# Editing a minibinder against a DUF2019 domain-containing protein

The minibinder covered a largely helical surface on its target, a DUF2019 domain-containing protein. This surface combined a group of aromatic side chains, a nonpolar stretch of isoleucine, leucine and methionine bordered by charged residues, and a loop at the end of the chain.

Target sequence: MNPRIKEIWMESLKKIETAYRKFEEAAIKHAEATETGNYTQANKSYQVIAKSARYLKETNSIKQLSKLLDSESVGVRIWAATYLLPIFERNAMQILQSIASGNNIHSLTAKMTIDEWEKGTLIL

Starting binder, 91 residues: QKISPEALAAQERFLRVYFGLGDEEEEDEEEELEELEEELARLLPSPEALKLFKAAAIQAPWTSKAAQDGSKEEKEELIRRVIRIYVEFLQ

A model of the two together, with the target as the first chain:
Amino acid sequence: MNPRIKEIWMESLKKIETAYRKFEEAAIKHAEATETGNYTQANKSYQVIAKSARYLKETNSIKQLSKLLDSESVGVRIWAATYLLPIFERNAMQILQSIASGNNIHSLTAKMTIDEWEKGTLIL
Amino acid sequence: QKISPEALAAQERFLRVYFGLGDEEEEDEEEELEELEEELARLLPSPEALKLFKAAAIQAPWTSKAAQDGSKEEKEELIRRVIRIYVEFLQ
Repeated sequence: MNPRIKEIWMESLKKIETAYRKFEEAAIKHAEATETGNYTQANKSYQVIAKSARYLKETNSIKQLSKLLDSESVGVRIWAATYLLPIFERNAMQILQSIASGNNIHSLTAKMTIDEWEKGTLIL
Repeated sequence: QKISPEALAAQERFLRVYFGLGDEEEEDEEEELEELEEELARLLPSPEALKLFKAAAIQAPWTSKAAQDGSKEEKEELIRRVIRIYVEFLQ
């Protein structure tokens, strides 16, 4: 492999890994903001989630979010499942529905995401 | 849990300001949201009901085209949908 091409490839992999980690970190912060009703912080966290997901989509790497479907963080599970709905709908919906079956703040969040998906108004 | 008509009206006003349908300037919108949050704290049946409403408001706009770029009518439909889901969740 041309050394220059190998260097470009390694930089691309680093950027993909960075987007993946930023997605995960922002999803955690989004859930914390939701639990405290801090909609300003939730808005900021969402922007990072969306930007990171956009990069992963543009680099054909969005399926890597599947590794986050069993995260310890409910925020990570919700956001990863949300962005996987277009390509792994059954698996993503099972995660969202499992969360939605509860009686907590994140259950309400999951119900709203499911409703938007079923109505065709969820833009990813 | 029962949500009074006064609480429903305050929730609608909160969501209108939050989605940018209010008549106020941006800096006045932040103050209005704070006042509406305080009003909701007095009108809703519990602190948990307020937390749930704020969570619903937080989630609704993020992936919805209506909240981001929607017409007045699309945003009003989203408001009704958010309140409906919230009320159903409390039942």

Binder helix 3 ran across the site, reaching target Y39, Y46 and W79 in the aromatic group and I105, L108 and M112 in the nonpolar stretch. Binder helix 5 lay along the target between N103 and K119, while helix 4 met target Y46 and I123.

All structures and changes in binding described here are a computational model's predictions, not experimental observations. Each step made an edit to the incumbent, the best design up to that point, and was judged against it.

## Step 1: F89I

Predicted affinity fell with F89I. In binder helix 5, F89 had rested against target N103, S107, L108 and K111, of which isoleucine reached only L108. The shorter, branched side chain probably could not cover this patch as the flat ring had. The starting design remained the incumbent.

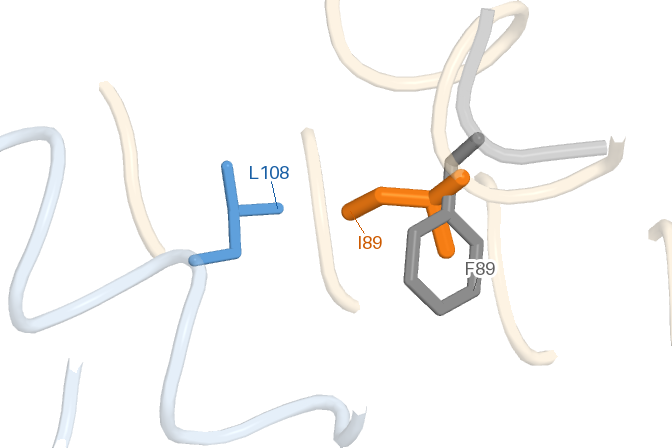
F89I near target L108, with the old binder laid onto the new pose, the old side chain in gray, the new one in orange and the target residue in blue. Only one of the repeated predictions is pictured each time, with dashes for its possible hydrogen bonds; the text goes by what most predictions agree on, which may be fewer bonds.

## Step 2: I85N

I85N left predicted affinity about the same and was not kept. Binder I85, in helix 5, had leaned on target D115. Asparagine hydrogen-bonded to that carboxylate and touched target M112, but binder R81 lost its salt bridge to D115. One polar interaction may simply have replaced another.

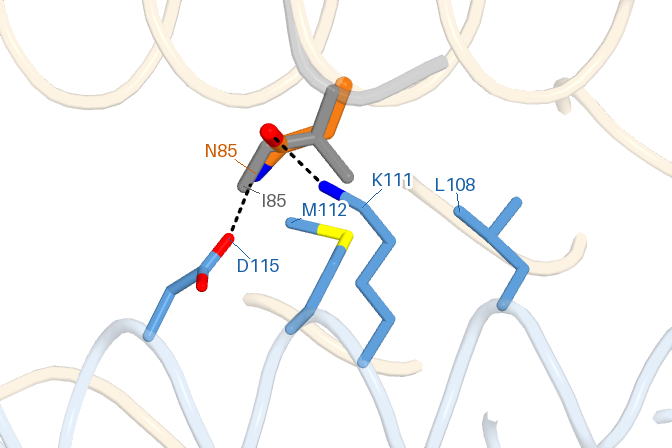
I85N beside target L108, K111, M112 and D115.

## Step 3: F89M

F89M was computed to be unfavorable. Of the ring's former partners, methionine retained only target L108, and binder L52 and A56 both lost touch with that leucine. New hydrogen bonds elsewhere, to target Y39 and T109, apparently did not compensate. Nonpolar character alone seemed insufficient, and F89 stayed.

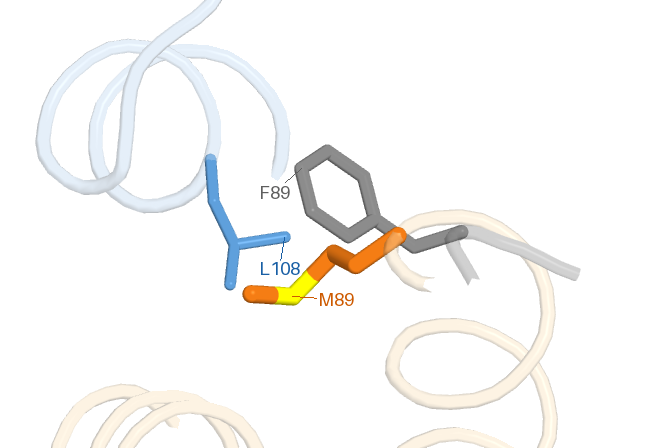
F89M near target L108, with the old binder superimposed on the new pose.

## Step 4: F89Q

F89Q came out behind in the prediction and was dropped. Glutamine formed hydrogen bonds to target N103 and K111 in place of the ring's broad packing. Polar groups must give up bonds to water to pair with each other, so the exchange probably returned less than burying phenylalanine had.

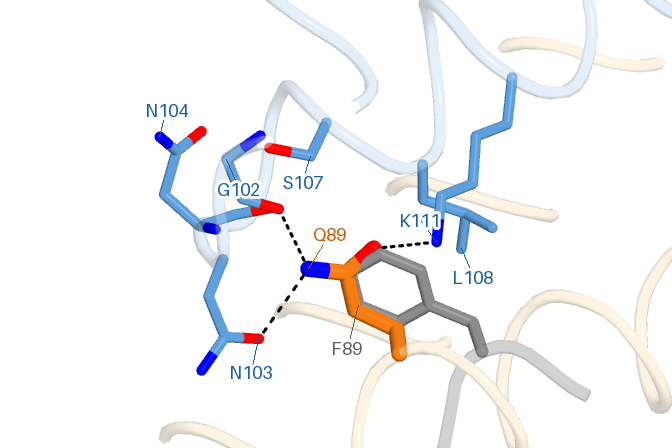
F89Q among target N103, S107, L108 and K111.

## Step 5: A56Y

With A56Y, predicted affinity fell sharply. Binder A56, in helix 3, had sat against target L108 and M112, and tyrosine met the same residues. Farther away, binder Y18 and L33 lost target Y39, while binder W62 gained target H30 and A42. This rearrangement suggested that the large ring could be accommodated only by shifting the binder. Alanine was retained.

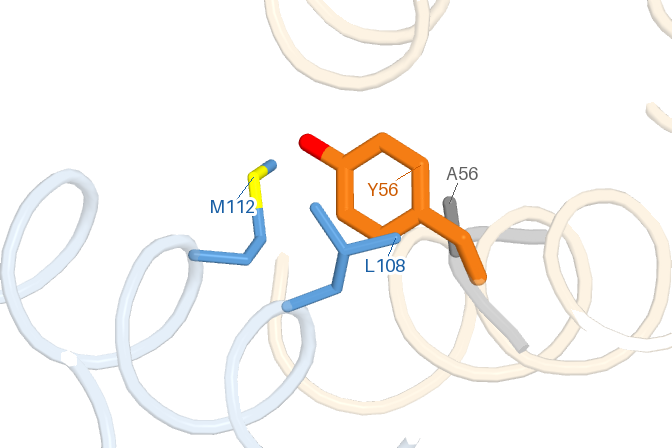
A56Y opposite target L108 and M112.

## Step 6: F89G

F89G was expected to reduce affinity and was set aside. With no side chain, position 89 merely grazed target L108, and binder A56 and V82 lost contact with target M112. Besides removing nonpolar surface, glycine may have loosened helix 5 through its flexible backbone.

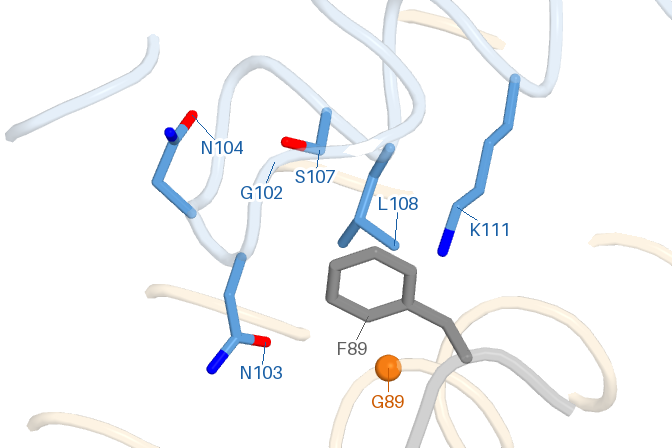
F89G beside target N103, S107, L108 and K111.

## Step 7: A56V

The prediction placed A56V behind the incumbent. Valine kept alanine's contact with target L108 but lost M112, and binder I58 parted from target A42. Even this modest increase in bulk may have been too much for the space, and β-branched residues also suit helices less well than alanine. The edit was discarded.

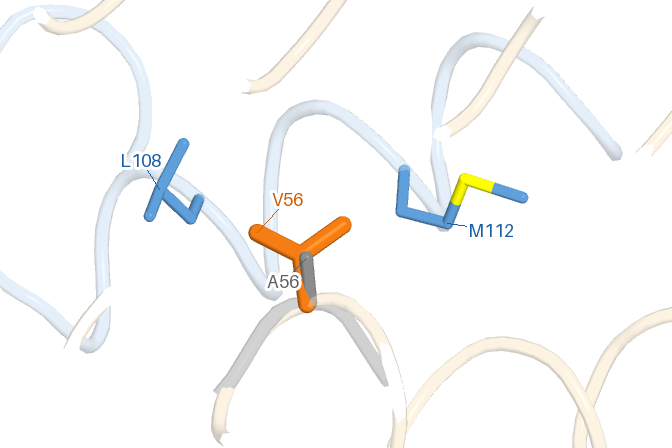
A56V with target L108 and M112.

## Step 8: L52M

L52M made little difference to predicted affinity. In binder helix 3, methionine preserved leucine's contacts with target I105 and L108 and extended to N104. Either nonpolar side chain appeared adequate, so the starting design stood.

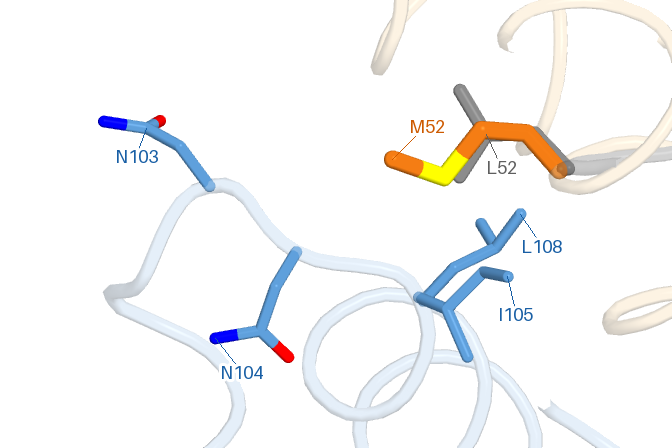
L52M near target N103, N104, I105 and L108.

## Step 9: P61K

Predicted affinity rose greatly with P61K. Neither proline nor lysine made a lasting contact with the target, so direct contacts did not explain the gain. Elsewhere, binder K54 gained target Y39 and binder K65 gained target T121 and L122, while binder Y18 and L33 let go of Y39 and Y18 lost its hydrogen bond to target N43.

Position 61 lay in helix 3, just before the interface residues W62 and T63. Proline restricts the backbone and lacks an amide hydrogen, so replacing it may have let this segment settle into a more suitable shape. The P61K variant became the incumbent.

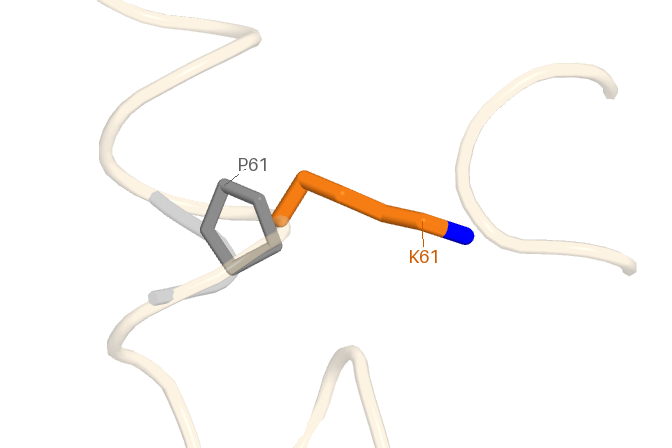
P61K, with no target residue close enough to be drawn.

## Step 10: A56Y

On the new incumbent, A56Y was computed to be strongly unfavorable. Tyrosine again met target L108 and M112, as alanine had, but binder V82 lost target M112 and binder I85 lost target D115. The ring plausibly acted as a wedge, holding part of helix 5 away from the surface. A56 stayed.

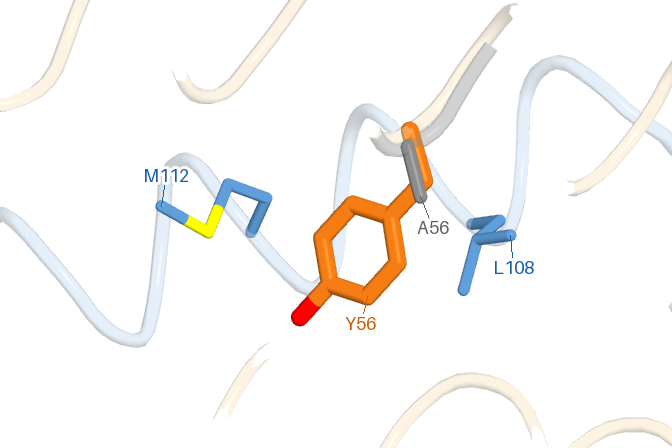
A56Y against target L108 and M112.

## Step 11: F89Y

F89Y came out behind in the prediction. Tyrosine still lay against target L108 and K111 and added a hydrogen bond to the backbone of N104, but gave up the packing with N103 and S107. An aromatic ring was therefore not enough; the hydroxyl may have displaced it or been costly to bury. The edit was not kept.

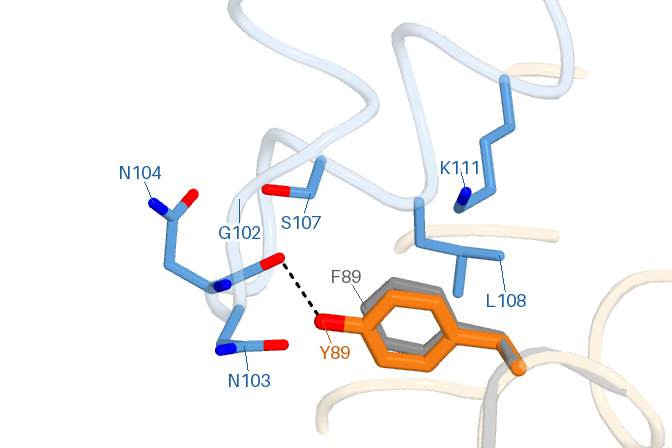
F89Y among target N103, N104, S107, L108 and K111.

## Step 12: F89M

Predicted affinity also fell when F89M was made alongside the retained P61K. This time methionine reached all of phenylalanine's partners, target N103, S107, L108 and K111, and N104 as well. The contacts alone did not explain the loss, although a flexible chain may fit less snugly than a rigid ring and give up more freedom on binding. F89 remained.

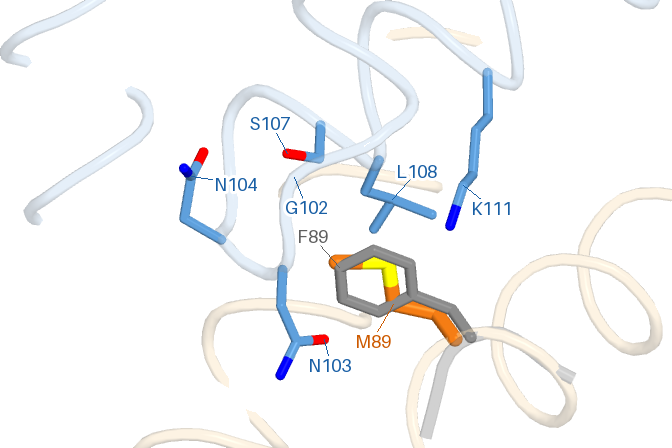
F89M beside target N103, N104, S107, L108 and K111.

## Step 13: F89R

F89R was expected to reduce affinity, leaving the incumbent unchanged. Arginine hydrogen-bonded to the target backbone at N103 and N104 and touched L108, but lost S107 and K111. As with glutamine and tyrosine, new hydrogen bonds seemed a poor exchange for phenylalanine's fit. A positive charge near target K111 may have added to the cost.

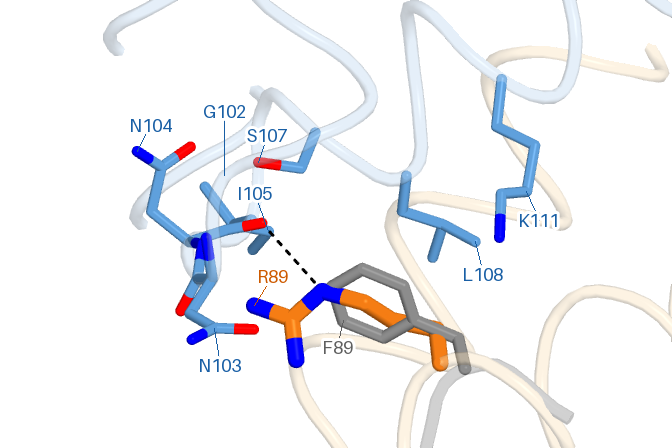
F89R near target N103, N104, S107, L108 and K111.

## Step 14: K65Q

K65Q was computed to be roughly neutral and was not adopted. In binder helix 4, lysine had lain along target T121, L122 and I123, whereas glutamine touched only T121. Both formed a backbone-to-backbone hydrogen bond with T121, which may have mattered more than the reach of the side chain.

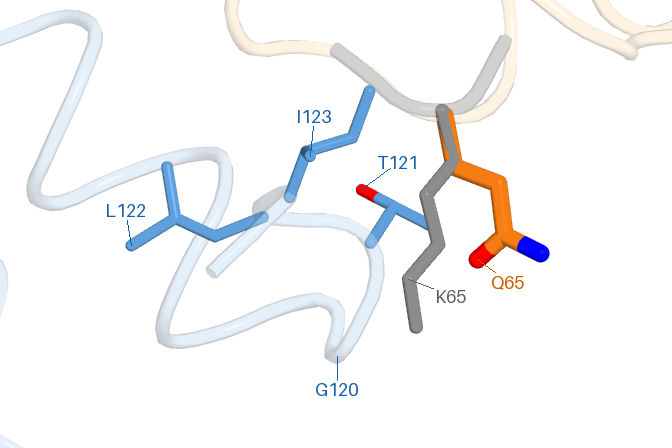
K65Q alongside target G120, T121, L122 and I123.

## Step 15: W62H

W62H was expected to enhance affinity. In binder helix 3, tryptophan had rested against target N43 and Y46, with a backbone hydrogen bond to Y46. Histidine lost that bond but kept the packing, extended it to target A42 and W79, and hydrogen-bonded to target H30 and N43. Binder Q68 also gained a hydrogen bond to Y46, and binder Y18 returned to target Y39.

The smaller ring, with nitrogens able to donate and accept hydrogen bonds, probably better matched this partly aromatic, partly polar site. P61K/W62H became the incumbent.

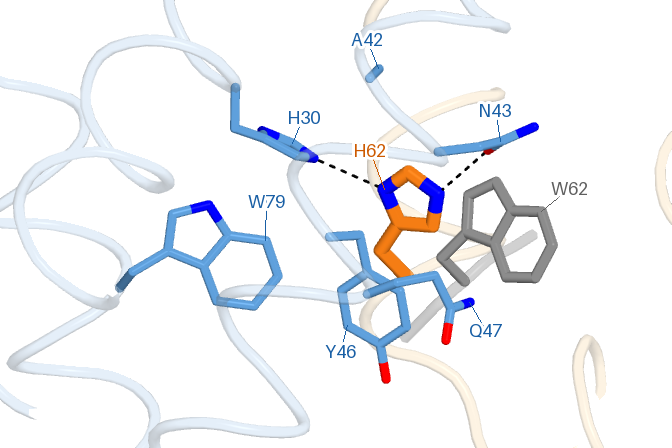
W62H among target H30, A42, N43, Y46 and W79.

## Step 16: Q68V

Predicted affinity held about level with Q68V. Binder Q68, in helix 4, had hydrogen-bonded to target Y46 and lain against Y46 and I123, while valine only brushed I123. Those interactions apparently contributed little on balance, but with no gain from the edit, Q68 stayed.

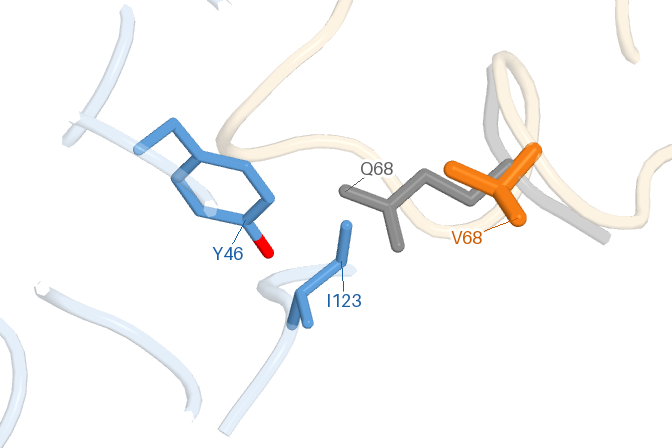
Q68V near target Y46 and I123.

## Step 17: E30L

E30L came out about even in the prediction and was not carried forward. Glutamate in binder helix 2 had no persistent partner on the target, and leucine only skimmed target T40. The position was probably too peripheral for added nonpolar surface to be buried.

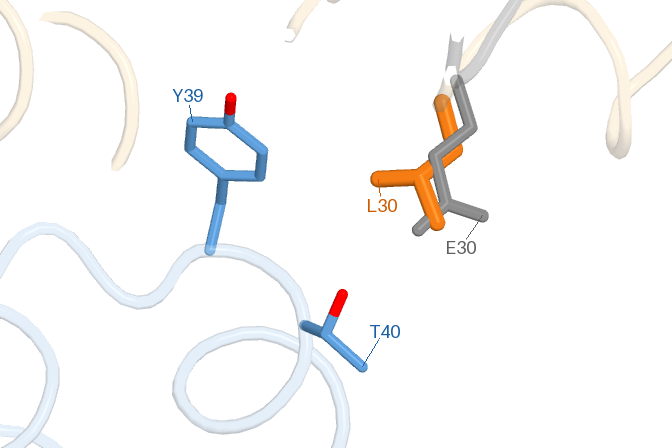
E30L near target Y39 and T40.

## Step 18: A56S

A56S was expected to leave affinity essentially unchanged. Serine sat against target L108 and M112 just as alanine had. Set beside the valine and tyrosine results, this suggested that small size mattered more here than strictly nonpolar character. The incumbent kept alanine.

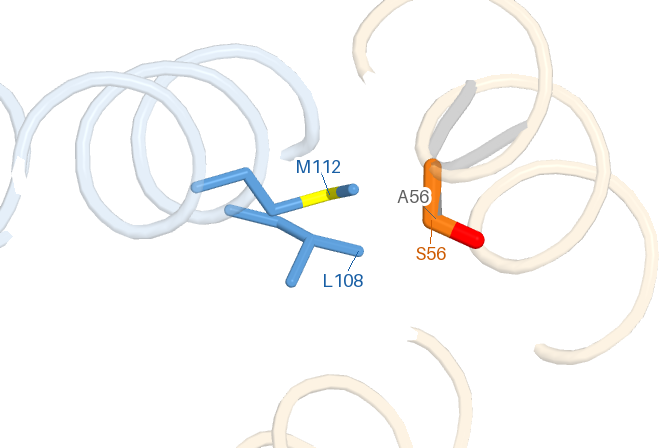
A56S opposite target L108 and M112.

## Step 19: L33E

Predicted affinity scarcely moved with L33E. Binder L33, in helix 2, had by now only a glancing contact with target Y39, and glutamate held no stable contact. Binder R81 also ceased to lie close to the like-charged target K119, with no evident net benefit. The edit was not kept.

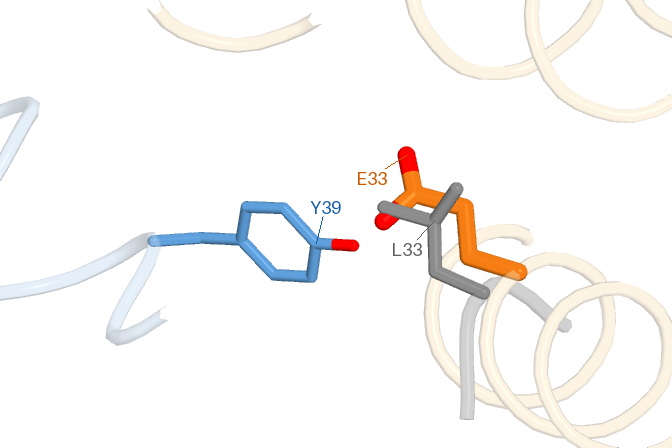
L33E near target Y39.

## The final design: P61K/W62H

The best design overall carried P61K/W62H. It came out far ahead of the start in the prediction, and its interface was modelled with confidence.

Final sequence: QKISPEALAAQERFLRVYFGLGDEEEEDEEEELEELEEELARLLPSPEALKLFKAAAIQAKHTSKAAQDGSKEEKEELIRRVIRIYVEFLQ

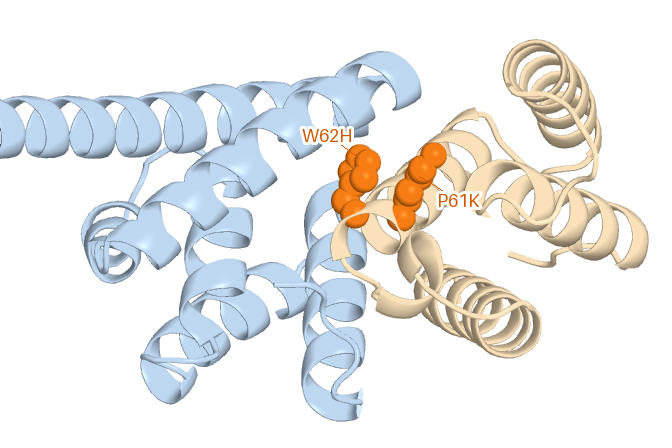
The whole final complex, with the target in pale blue, the binder in pale orange and the P61K/W62H side chains as orange spheres.

## What this target wants from a binder

The predictions favored an interface carried by binder helices 3 and 5. Position 89 did best with phenylalanine, spread over target N103, S107, L108 and K111. Position 56 needed a small residue, alanine or serine, opposite target L108 and M112. At position 62, histidine was preferred to tryptophan, combining packing with hydrogen bonds to target H30 and N43. At position 61, lysine was strongly preferred to proline, possibly through its effect on the backbone.

Other modelled contacts went untested by edits: binder I58 against target Y39 and A42, binder Q59 bonded to target T113, the backbone of binder T63 paired with that of target I123, and binder R81 in salt bridges with target D115 and E116. Binder positions 30, 33, 52, 65, 68 and 85 each tolerated the substitution tried.

The predictions argued against proline at binder position 61, branched or bulky side chains at 56, and trading the phenyl ring at 89 for a smaller, more flexible or more polar group, even one that added hydrogen bonds.